The target is a response regulator with CheY-like receiver, AAA-type ATPase and DNA-binding domains, from the Rhizobium/Agrobacterium group.

Target sequence, which may cover a single domain: MPTILILEDEPFIALDIETVLEECGQRSFVTLSTGSDALSWLKENSPSAAIVDPRLSDGVCTAVARHLVDSDIPFIVYSGETESVSELEPAFAEGHLLMKPASPEQLVEAVETALYGSDRRRKSGT

Starting nanobody, numbered sequentially rather than by an antibody scheme: QVQLQESGGGLVQAGGSLRLSCAASGRTFSIDIVGWFRQAPGTEREFVAAIDVDDGSTYYADSVKGRFTISIDKAKNTVYLQMNSLKPEDTAVYYCAARSQDKNYISTIYWGQGTQVTVSS

The two are predicted to dock like this:
């Protein structure tokens, strides 16, 4: 059963994500609210995918994004801001950008693509 | 392991009030947030309100802010949603959801069966 890491410091946003994903399939979730807790968890664990708010209570989670890229863990950048997060840290460009608020359908599609889409897609979709 | 029982739904005229209750039973000690969601036919489920069990912080969707109030009675393991100034667009099935998080940060969501709220114009 795939484990999804959710990195979000707003409790109701985390609850909403969890409820959407549960309705569309039983998923194992680990929900953390700081980049430092996520790094500690990632030292001993490897999720199948991650959903990451780039801004957390302890700052922009640049080290987490780098770890996810270095470990080849697919991830979604779930952002409420319109500016490009990849200008803050290039590792974020390796994630799939999803703008808050996302519909349930958008969130499920992004997660399914992260979990299963690498089998079928090349980086240049031409 | 956690059961949620909603009550208090019904039919009310626009401008009226209802109070929904969500009573939790079972292994409730690890519940950290309780929320209300609603869904009308032909629409996506939408967040309404939530309360952090530990510090009492409350969160509201913009569409209900100022009209709805979420509260908790920890002694009764019950969360309430006071709905005032009801509008026809508040008509929906209202669901209580509770998040439990274990010592390894694994989340489990428990749902009630829903209670119908119908607001007539």
């Amino acid at each position: 059963m795939p484990t999804i890491l959710i990195l979000e410091d707003e409790p109701f946003i985390a609850l909403d994500i969890e409820t959407v994903l549960e309705e569309c399939g039983q998923r194992s979730f680990v929900t953390l609210s700081t980049g430092s807790d996520a790094l500690s968890w990632l030292k001993e664990n490897s999720p199948s995918a991650a959903i990451v708010d780039p801004r957390l209570s302890d700052g922009v989670c640049t080290a987490v994004a780098r770890h996810l890229v270095d470990s080849d863990i697919p991830f979604i950048v779930y952002s409420g801001e319109t500016e490009s997060v990849s200008e803050l840290e290039p590792a974020f460009a390796e994630g799939h950008l999803l703008m808050k608020p996302a519909s349930p359908e958008q969130l499920v599609e992004a997660v399914e693509t992260a979990l299963y889409g690498s089998d079928r897609r090349r980086k240049s979709g031409t | 392991q956690v059961q949620l029982q909603e009550s208090g739904g019904g039919l009310v005229q626009a401008g009226g009030s209802l109070r929904l209750s969500c009573a939790a039973s079972g292994r409730t000690f690890s519940i950290d947030i309780v929320g209300w969601f609603r869904q009308a036919p032909g629409t996506e489920r939408e967040f309404v309100a939530a309360i952090d069990v530990d510090d009492g912080s409350t969160y509201y969707a913009d569409s209900v802010k100022g009209r709805f109030t979420i509260s908790i009675d920890k002694a009764k393991n019950t969360v309430y949603l006071q709905m005032n100034s009801l509008k026809p667009e508040d008509t929906a099935v209202y669901y209580c959801a509770a998040r439990s998080q274990d010592k390894n940060y694994i989340s489990t969501i428990y749902w009630g069966q829903g209670t119908q709220v119908t607001v007539s114009s």

All structures and effects on binding described here are computed predictions, not laboratory measurements.

## Variant 1: A50P, S107T, I109A

Binder A50, in CDR2, grazes target F12. In CDR3, S107 hydrogen-bonds to target E18 and T31 and pairs backbones with F29, while I109 rests on target E18, T19 and E22. Together the changes are predicted to impair binding, and the starting design remains the running best. No reliable pose emerges, and no single change can be blamed.

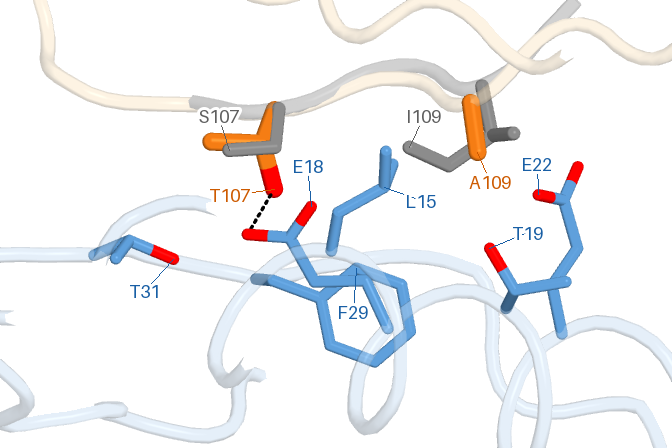
S107T and I109A, with old side chains in gray, new ones in orange, and target L15, E18, T19, E22, F29 and T31 in blue. Here and below, any dashes link polar atoms that lie close in one sampled model; a bond that most other predictions lack is treated as absent in the text.

## Variant 2: I106T, S107W, I109G

All three changes lie in CDR3. Binder I106 skims target S28, F29 and V30, while S107 and I109 both meet target E18. The combination is expected to hurt. The binder cannot be placed with confidence. Tryptophan may crowd the interface and glycine may leave a gap, but their effects cannot be separated.

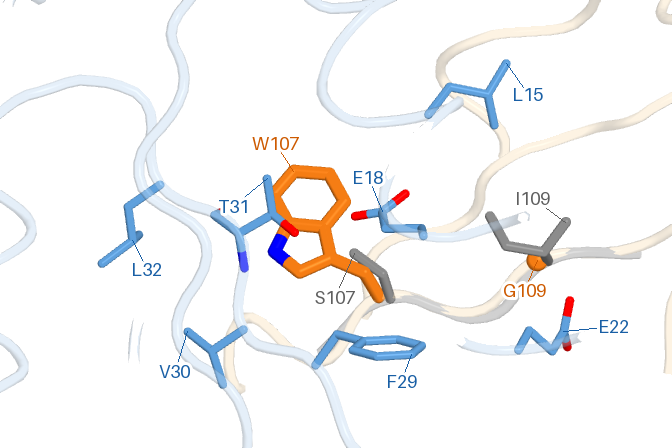
S107W and I109G laid onto the earlier design's pose, near target E18, E22, F29 and T31.

## Variant 3: A50G

This change removes the binder's methyl group at the edge of target F12. Predicted binding is essentially unchanged, and alanine stays. Glycine still brushes F12, and framework E44 of the binder now lies near the like-charged target E23. The methyl seems to contribute little at this stage.

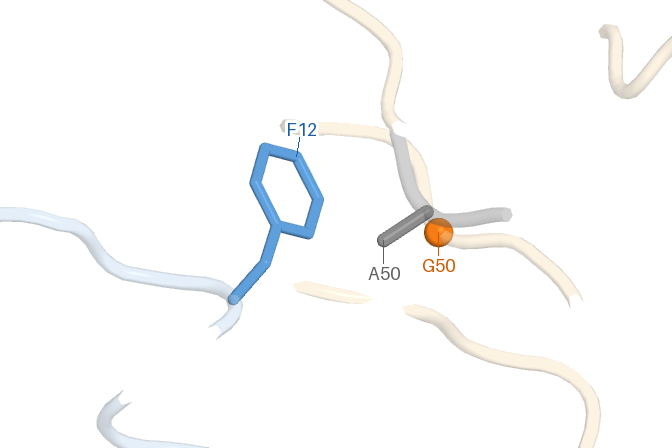
A50G beside target F12.

## Variant 4: I109F

Binder I109, lying against the target helix at E18, T19 and E22, becomes aromatic. The change is predicted to impair binding. There is no dependable pose to explain why, though the larger, rigid ring may fit poorly within this version of CDR3.

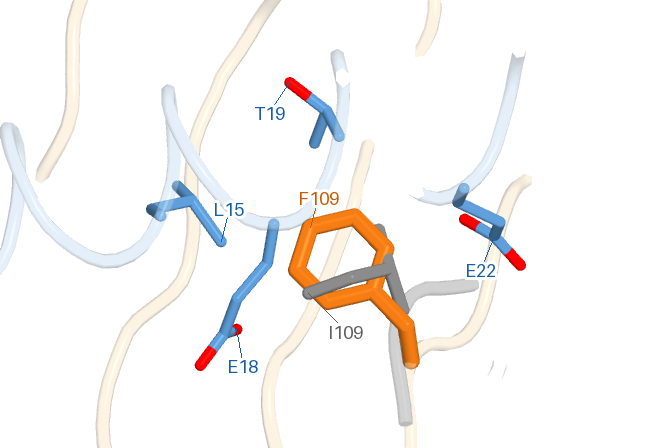
I109F with target L15, E18, T19 and E22.

## Variant 5: G35S

Binder G35, in CDR1, makes only glancing contact with target L15. Serine here is expected to hurt. The pose becomes uncertain, so the contacts offer no explanation. Even a small polar side chain may be unwelcome next to the target's leucine.

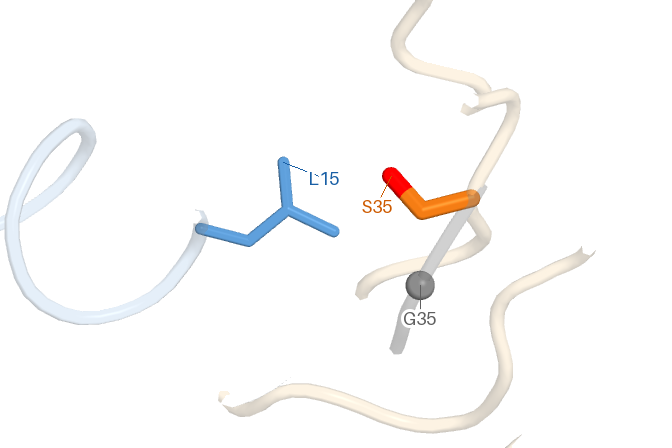
G35S beside target L15.

## Variant 6: A50Y

A large aromatic side chain replaces binder A50, which just reaches target F12. This is predicted to impair binding severely. No confident placement results. Since glycine is tolerated here, the likely problem is too little room for a ring.

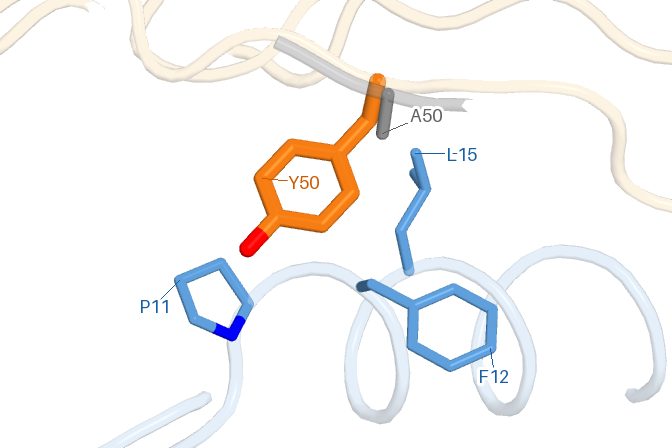
A50Y with target P11, F12 and L15.

## Variant 7: S107Y

Tyrosine replaces binder S107, the hydrogen-bond partner of target E18, T31 and the F29 backbone. The change is expected to hurt. The complex has no well-defined arrangement. Tyrosine keeps a hydroxyl but carries it much farther out, and is probably too bulky where the two backbones run so close.

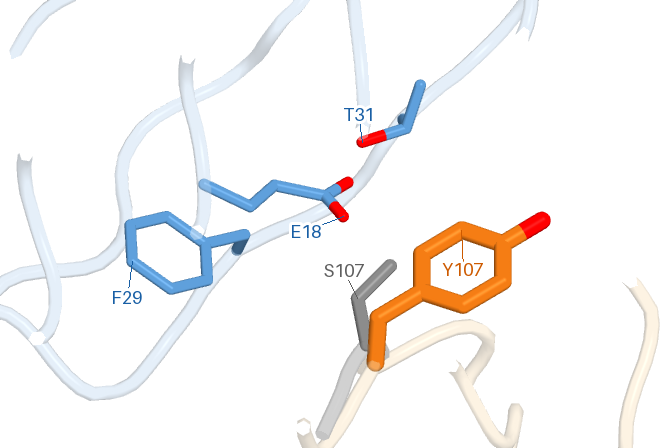
S107Y with target E18, F29 and T31.

## Variant 8: Y105F

Binder Y105, in CDR3, lies against target L32 and forms a backbone hydrogen bond with target T31. Removing its hydroxyl leaves predicted binding about level, so the starting design is still the running best. Phenylalanine contacts target V30 and L32, although the backbone bond no longer appears. The hydroxyl seems dispensable.

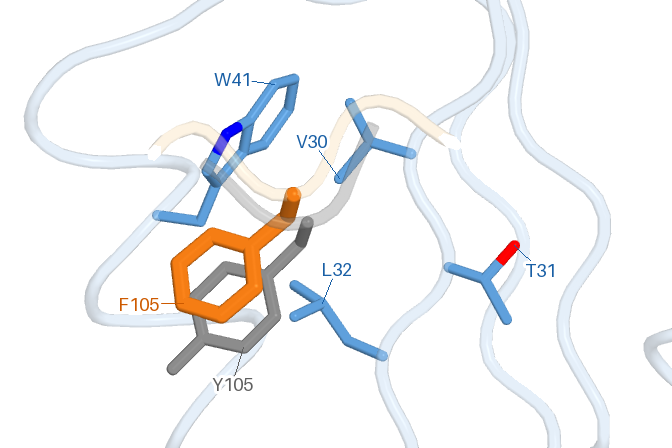
Y105F with target V30, T31, L32 and W41.

## Variant 9: S107V

Binder S107, hydrogen-bonded to target E18 and T31, gives way to a small, branched hydrophobic residue. The change is predicted to improve binding greatly, and this variant becomes the running best.

Valine loses those bonds but keeps the backbone pairing with target F29 and packs against both E18 and F29. Elsewhere, binder R45 gains a hydrogen bond to the target T19 backbone, binder R99 meets target L15, and binder F47 loses its packing on target F12. A snug nonpolar fit is probably worth more here than serine's hydrogen bonds, for which water competes. Even a charged residue such as glutamate offers carbon atoms to pack against.

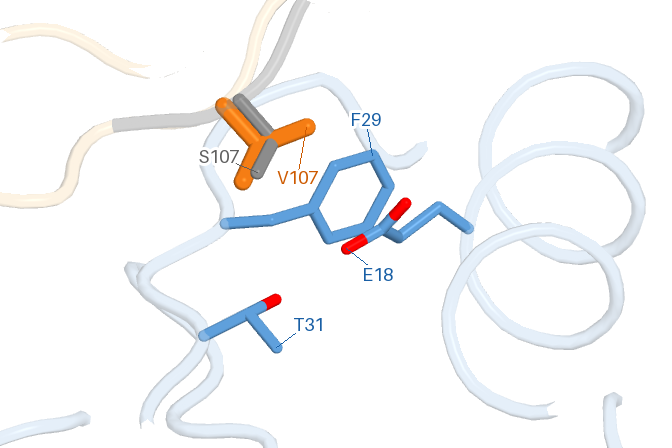
S107V with target E18, F29 and T31.

## Variant 10: Y105L

In the running best, binder Y105 touches target L32 and W41 and pairs backbones with T31. Replacing it with leucine is expected to hurt. Leucine reaches target V30 and L32 but loses W41 and the backbone bond, and binder R45 loses its bond to target T19. A flat ring may suit this surface better than a branched chain.

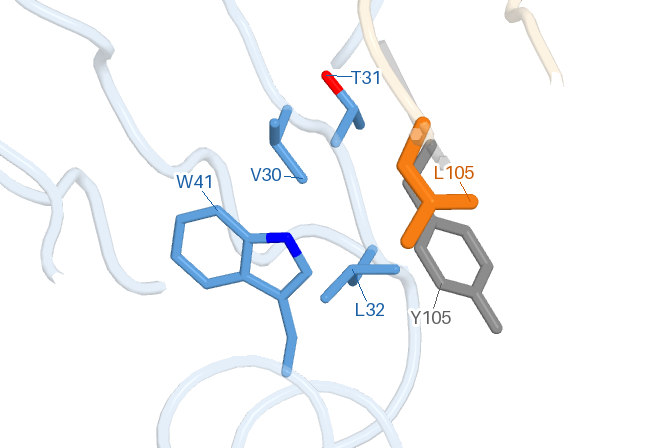
Y105L with target V30, T31, L32 and W41.

## Variant 11: D52L

Binder D52, in CDR2, sits at the fringe of target P11 and F12. Leucine is predicted to improve binding and joins V107 in the running best. It packs against both target residues, and binder I33 gains contact with target L15. Proline and phenylalanine offer a carboxylate little to bond with, so a nonpolar side chain of similar size is plausibly the better match.

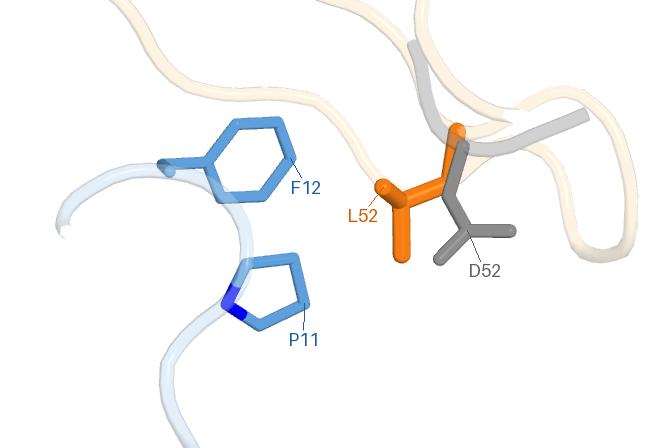
D52L beside target P11 and F12.

## Variant 12: Y105G

This change strips the side chain from binder Y105, which leans on target L32 and bonds to the T31 backbone. It is predicted to impair binding. The backbone bond survives, but the L32 contact goes. Taken with the phenylalanine and leucine variants, this suggests that the ring itself matters.

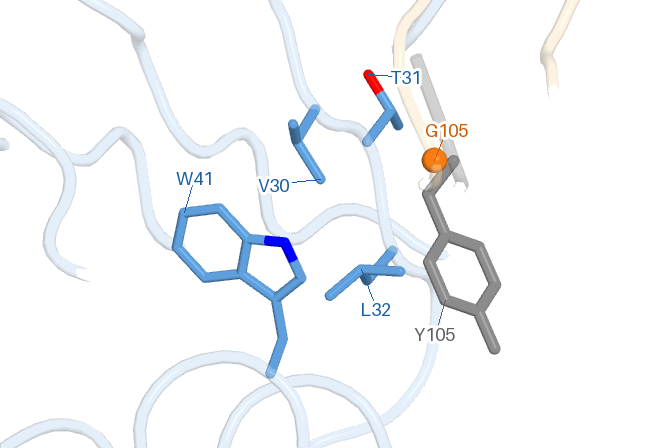
Y105G with target V30, T31, L32 and W41.

## Variant 13: D32N, I106Y, I109L

Binder D32, in CDR1, has no consistent target contact. In CDR3, I106 skims target F29 and V30, and I109 now packs only against target T19. The set is expected to help, and all three changes enter the running best.

Binder N32 still has no steady partner, Y106 settles on target V30, and L109 spans target E18, T19 and E22. Broader CDR3 packing is a plausible reason, but none of these changes is tested alone, so none can take the credit.

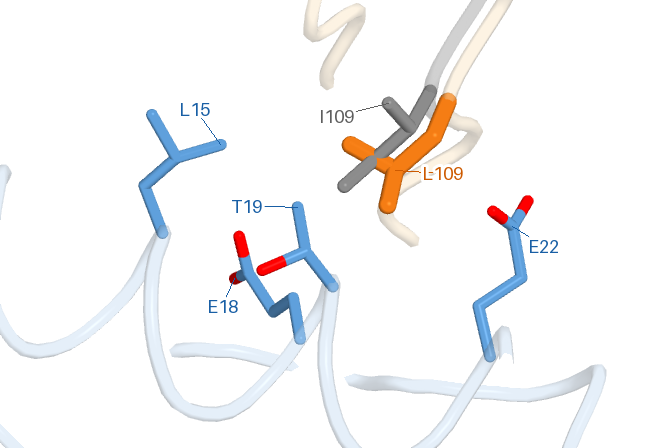
I109L with target L15, E18, T19 and E22.

## Variant 14: L109F

Phenylalanine replaces binder L109 over target E18, T19 and E22. The change is expected neither to help nor to hurt, and leucine stays. The ring adds target L15, and binder R45 gains contacts with target E23 and the T19 backbone, but binder W111 loses its packing on T19. These shifts may cancel. Since phenylalanine is predicted to impair binding in the starting design, its fit appears to depend on the rest of the binder.

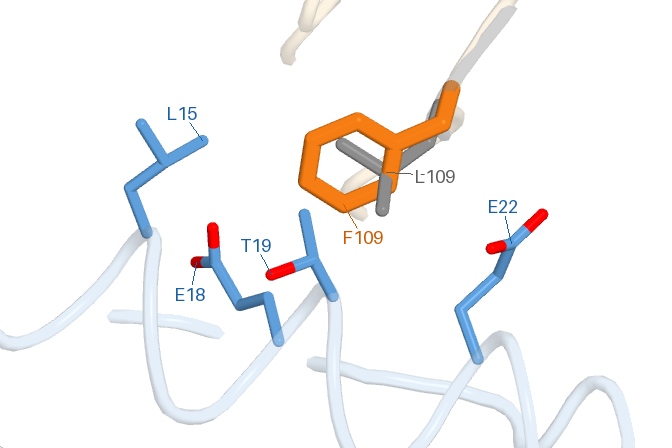
L109F with target L15, E18, T19 and E22.

## Variant 15: T58I

Binder T58, in CDR2, has only marginal contact with target F12. Isoleucine makes no appreciable difference to predicted binding and is not kept. Its contact is just as marginal, suggesting that the position is too peripheral for added hydrophobicity to count.

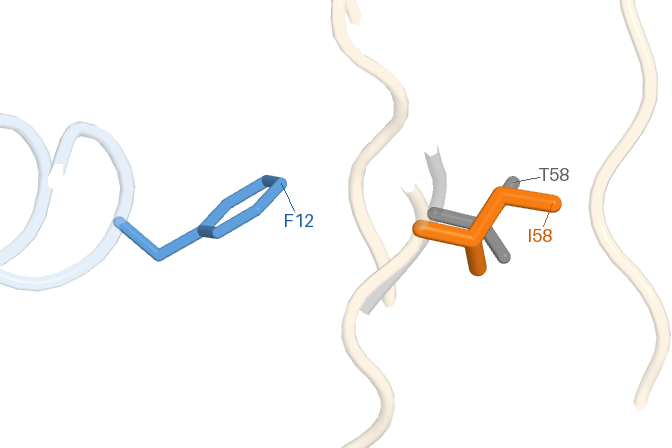
T58I beside target F12.

## Variant 16: L52W, T58P, R99W

Binder L52 covers target P11 and F12, and T58 grazes target F12. In CDR3, R99 lies along target L15 and E18 and forms a salt bridge with E18. Changing all three is expected to hurt badly. No reliable pose remains. Crowding by tryptophan, backbone strain from proline and removal of the positive charge could each contribute.

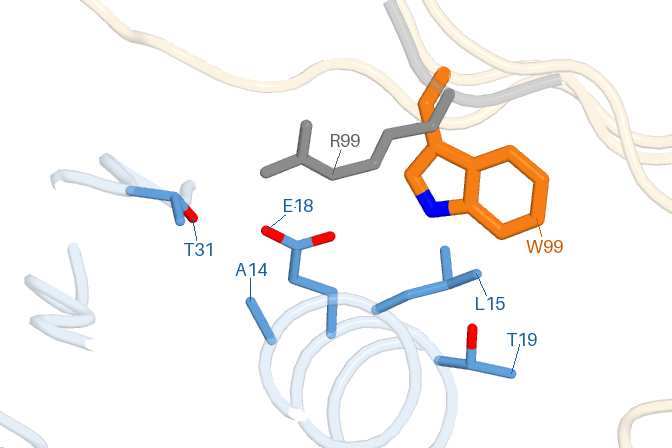
R99W with target A14, L15, E18, T19 and T31.

## Variant 17: R99Y

Binder R99, which packs along target L15 and E18 and pairs with the E18 charge, now changes alone. Tyrosine is predicted to impair binding severely. It still packs against both residues and even hydrogen-bonds to E18, but the salt bridge is gone. The positive charge therefore seems essential, with a neutral hydrogen bond a poor substitute.

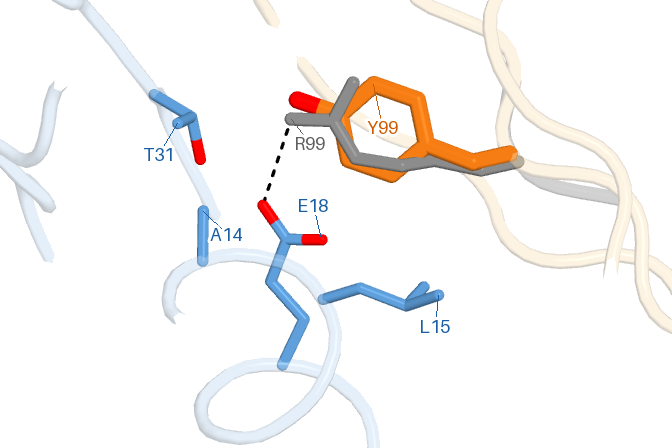
R99Y with target A14, L15, E18 and T31.

## Variant 18: V107A

Binder V107 rests against target E18 and pairs backbones with target F29. Trimming it to alanine is expected to hurt. The backbone bond persists while the E18 packing disappears, supporting the idea that valine works by filling space and not merely by removing serine's hydroxyl.

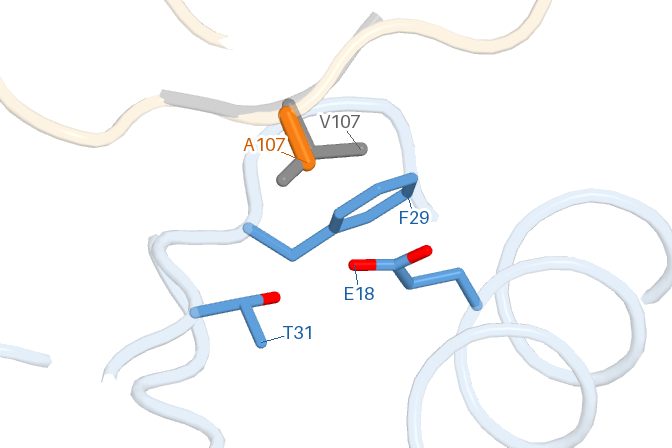
V107A with target E18, F29 and T31.

## Final design

The overall best is variant 13, which carries D32N, D52L, I106Y, S107V and I109L. Together these changes are predicted to improve binding greatly over the start, and the interface is modelled with confidence.

Final sequence: QVQLQESGGGLVQAGGSLRLSCAASGRTFSINIVGWFRQAPGTEREFVAAILVDDGSTYYADSVKGRFTISIDKAKNTVYLQMNSLKPEDTAVYYCAARSQDKNYYVTLYWGQGTQVTVSS

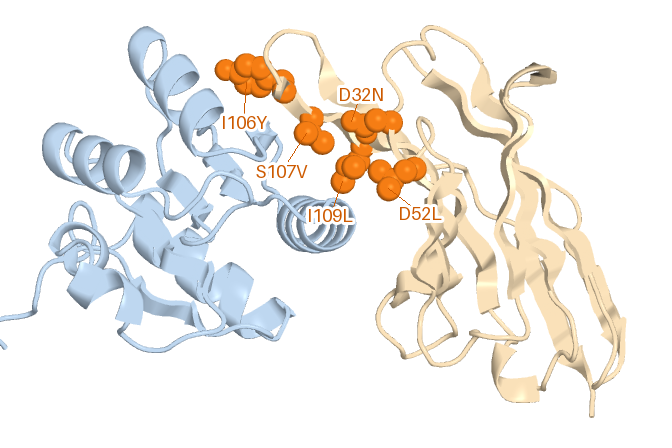
The whole final complex, with the target in pale blue, the binder in pale orange and the side chains that differ from the start as orange spheres.

## What the target wants from a binder

The predictions favor a binder that surrounds target E18 with both charge and nonpolar packing. Arginine at binder position 99 supplies the salt bridge, and valine at 107 appears to fill the space beside it, where serine, alanine and tyrosine all fare worse. Leucine at 109 covers target E18, T19 and E22, while framework W111 rests on target T19 and hydrogen-bonds to E22.

Along the target strand from F29 to L32, the favored design makes backbone hydrogen bonds through binder positions 105 and 107, and binder Q101 also bonds to the target T31 backbone. Position 105 does best with an aromatic ring against target L32, either tyrosine or phenylalanine. Binder Y106 covers target V30, though its separate worth is unknown.

At target P11 and F12, the predictions favor leucine over aspartate at binder position 52, with binder I33 and Y59 packing nearby and a small residue, alanine or glycine, at 50.

The predictions argue against losing the charge at binder position 99, putting tyrosine at 50 or 107, removing the ring at 105, or replacing glycine with serine at 35. Phenylalanine at 109 is at best neutral.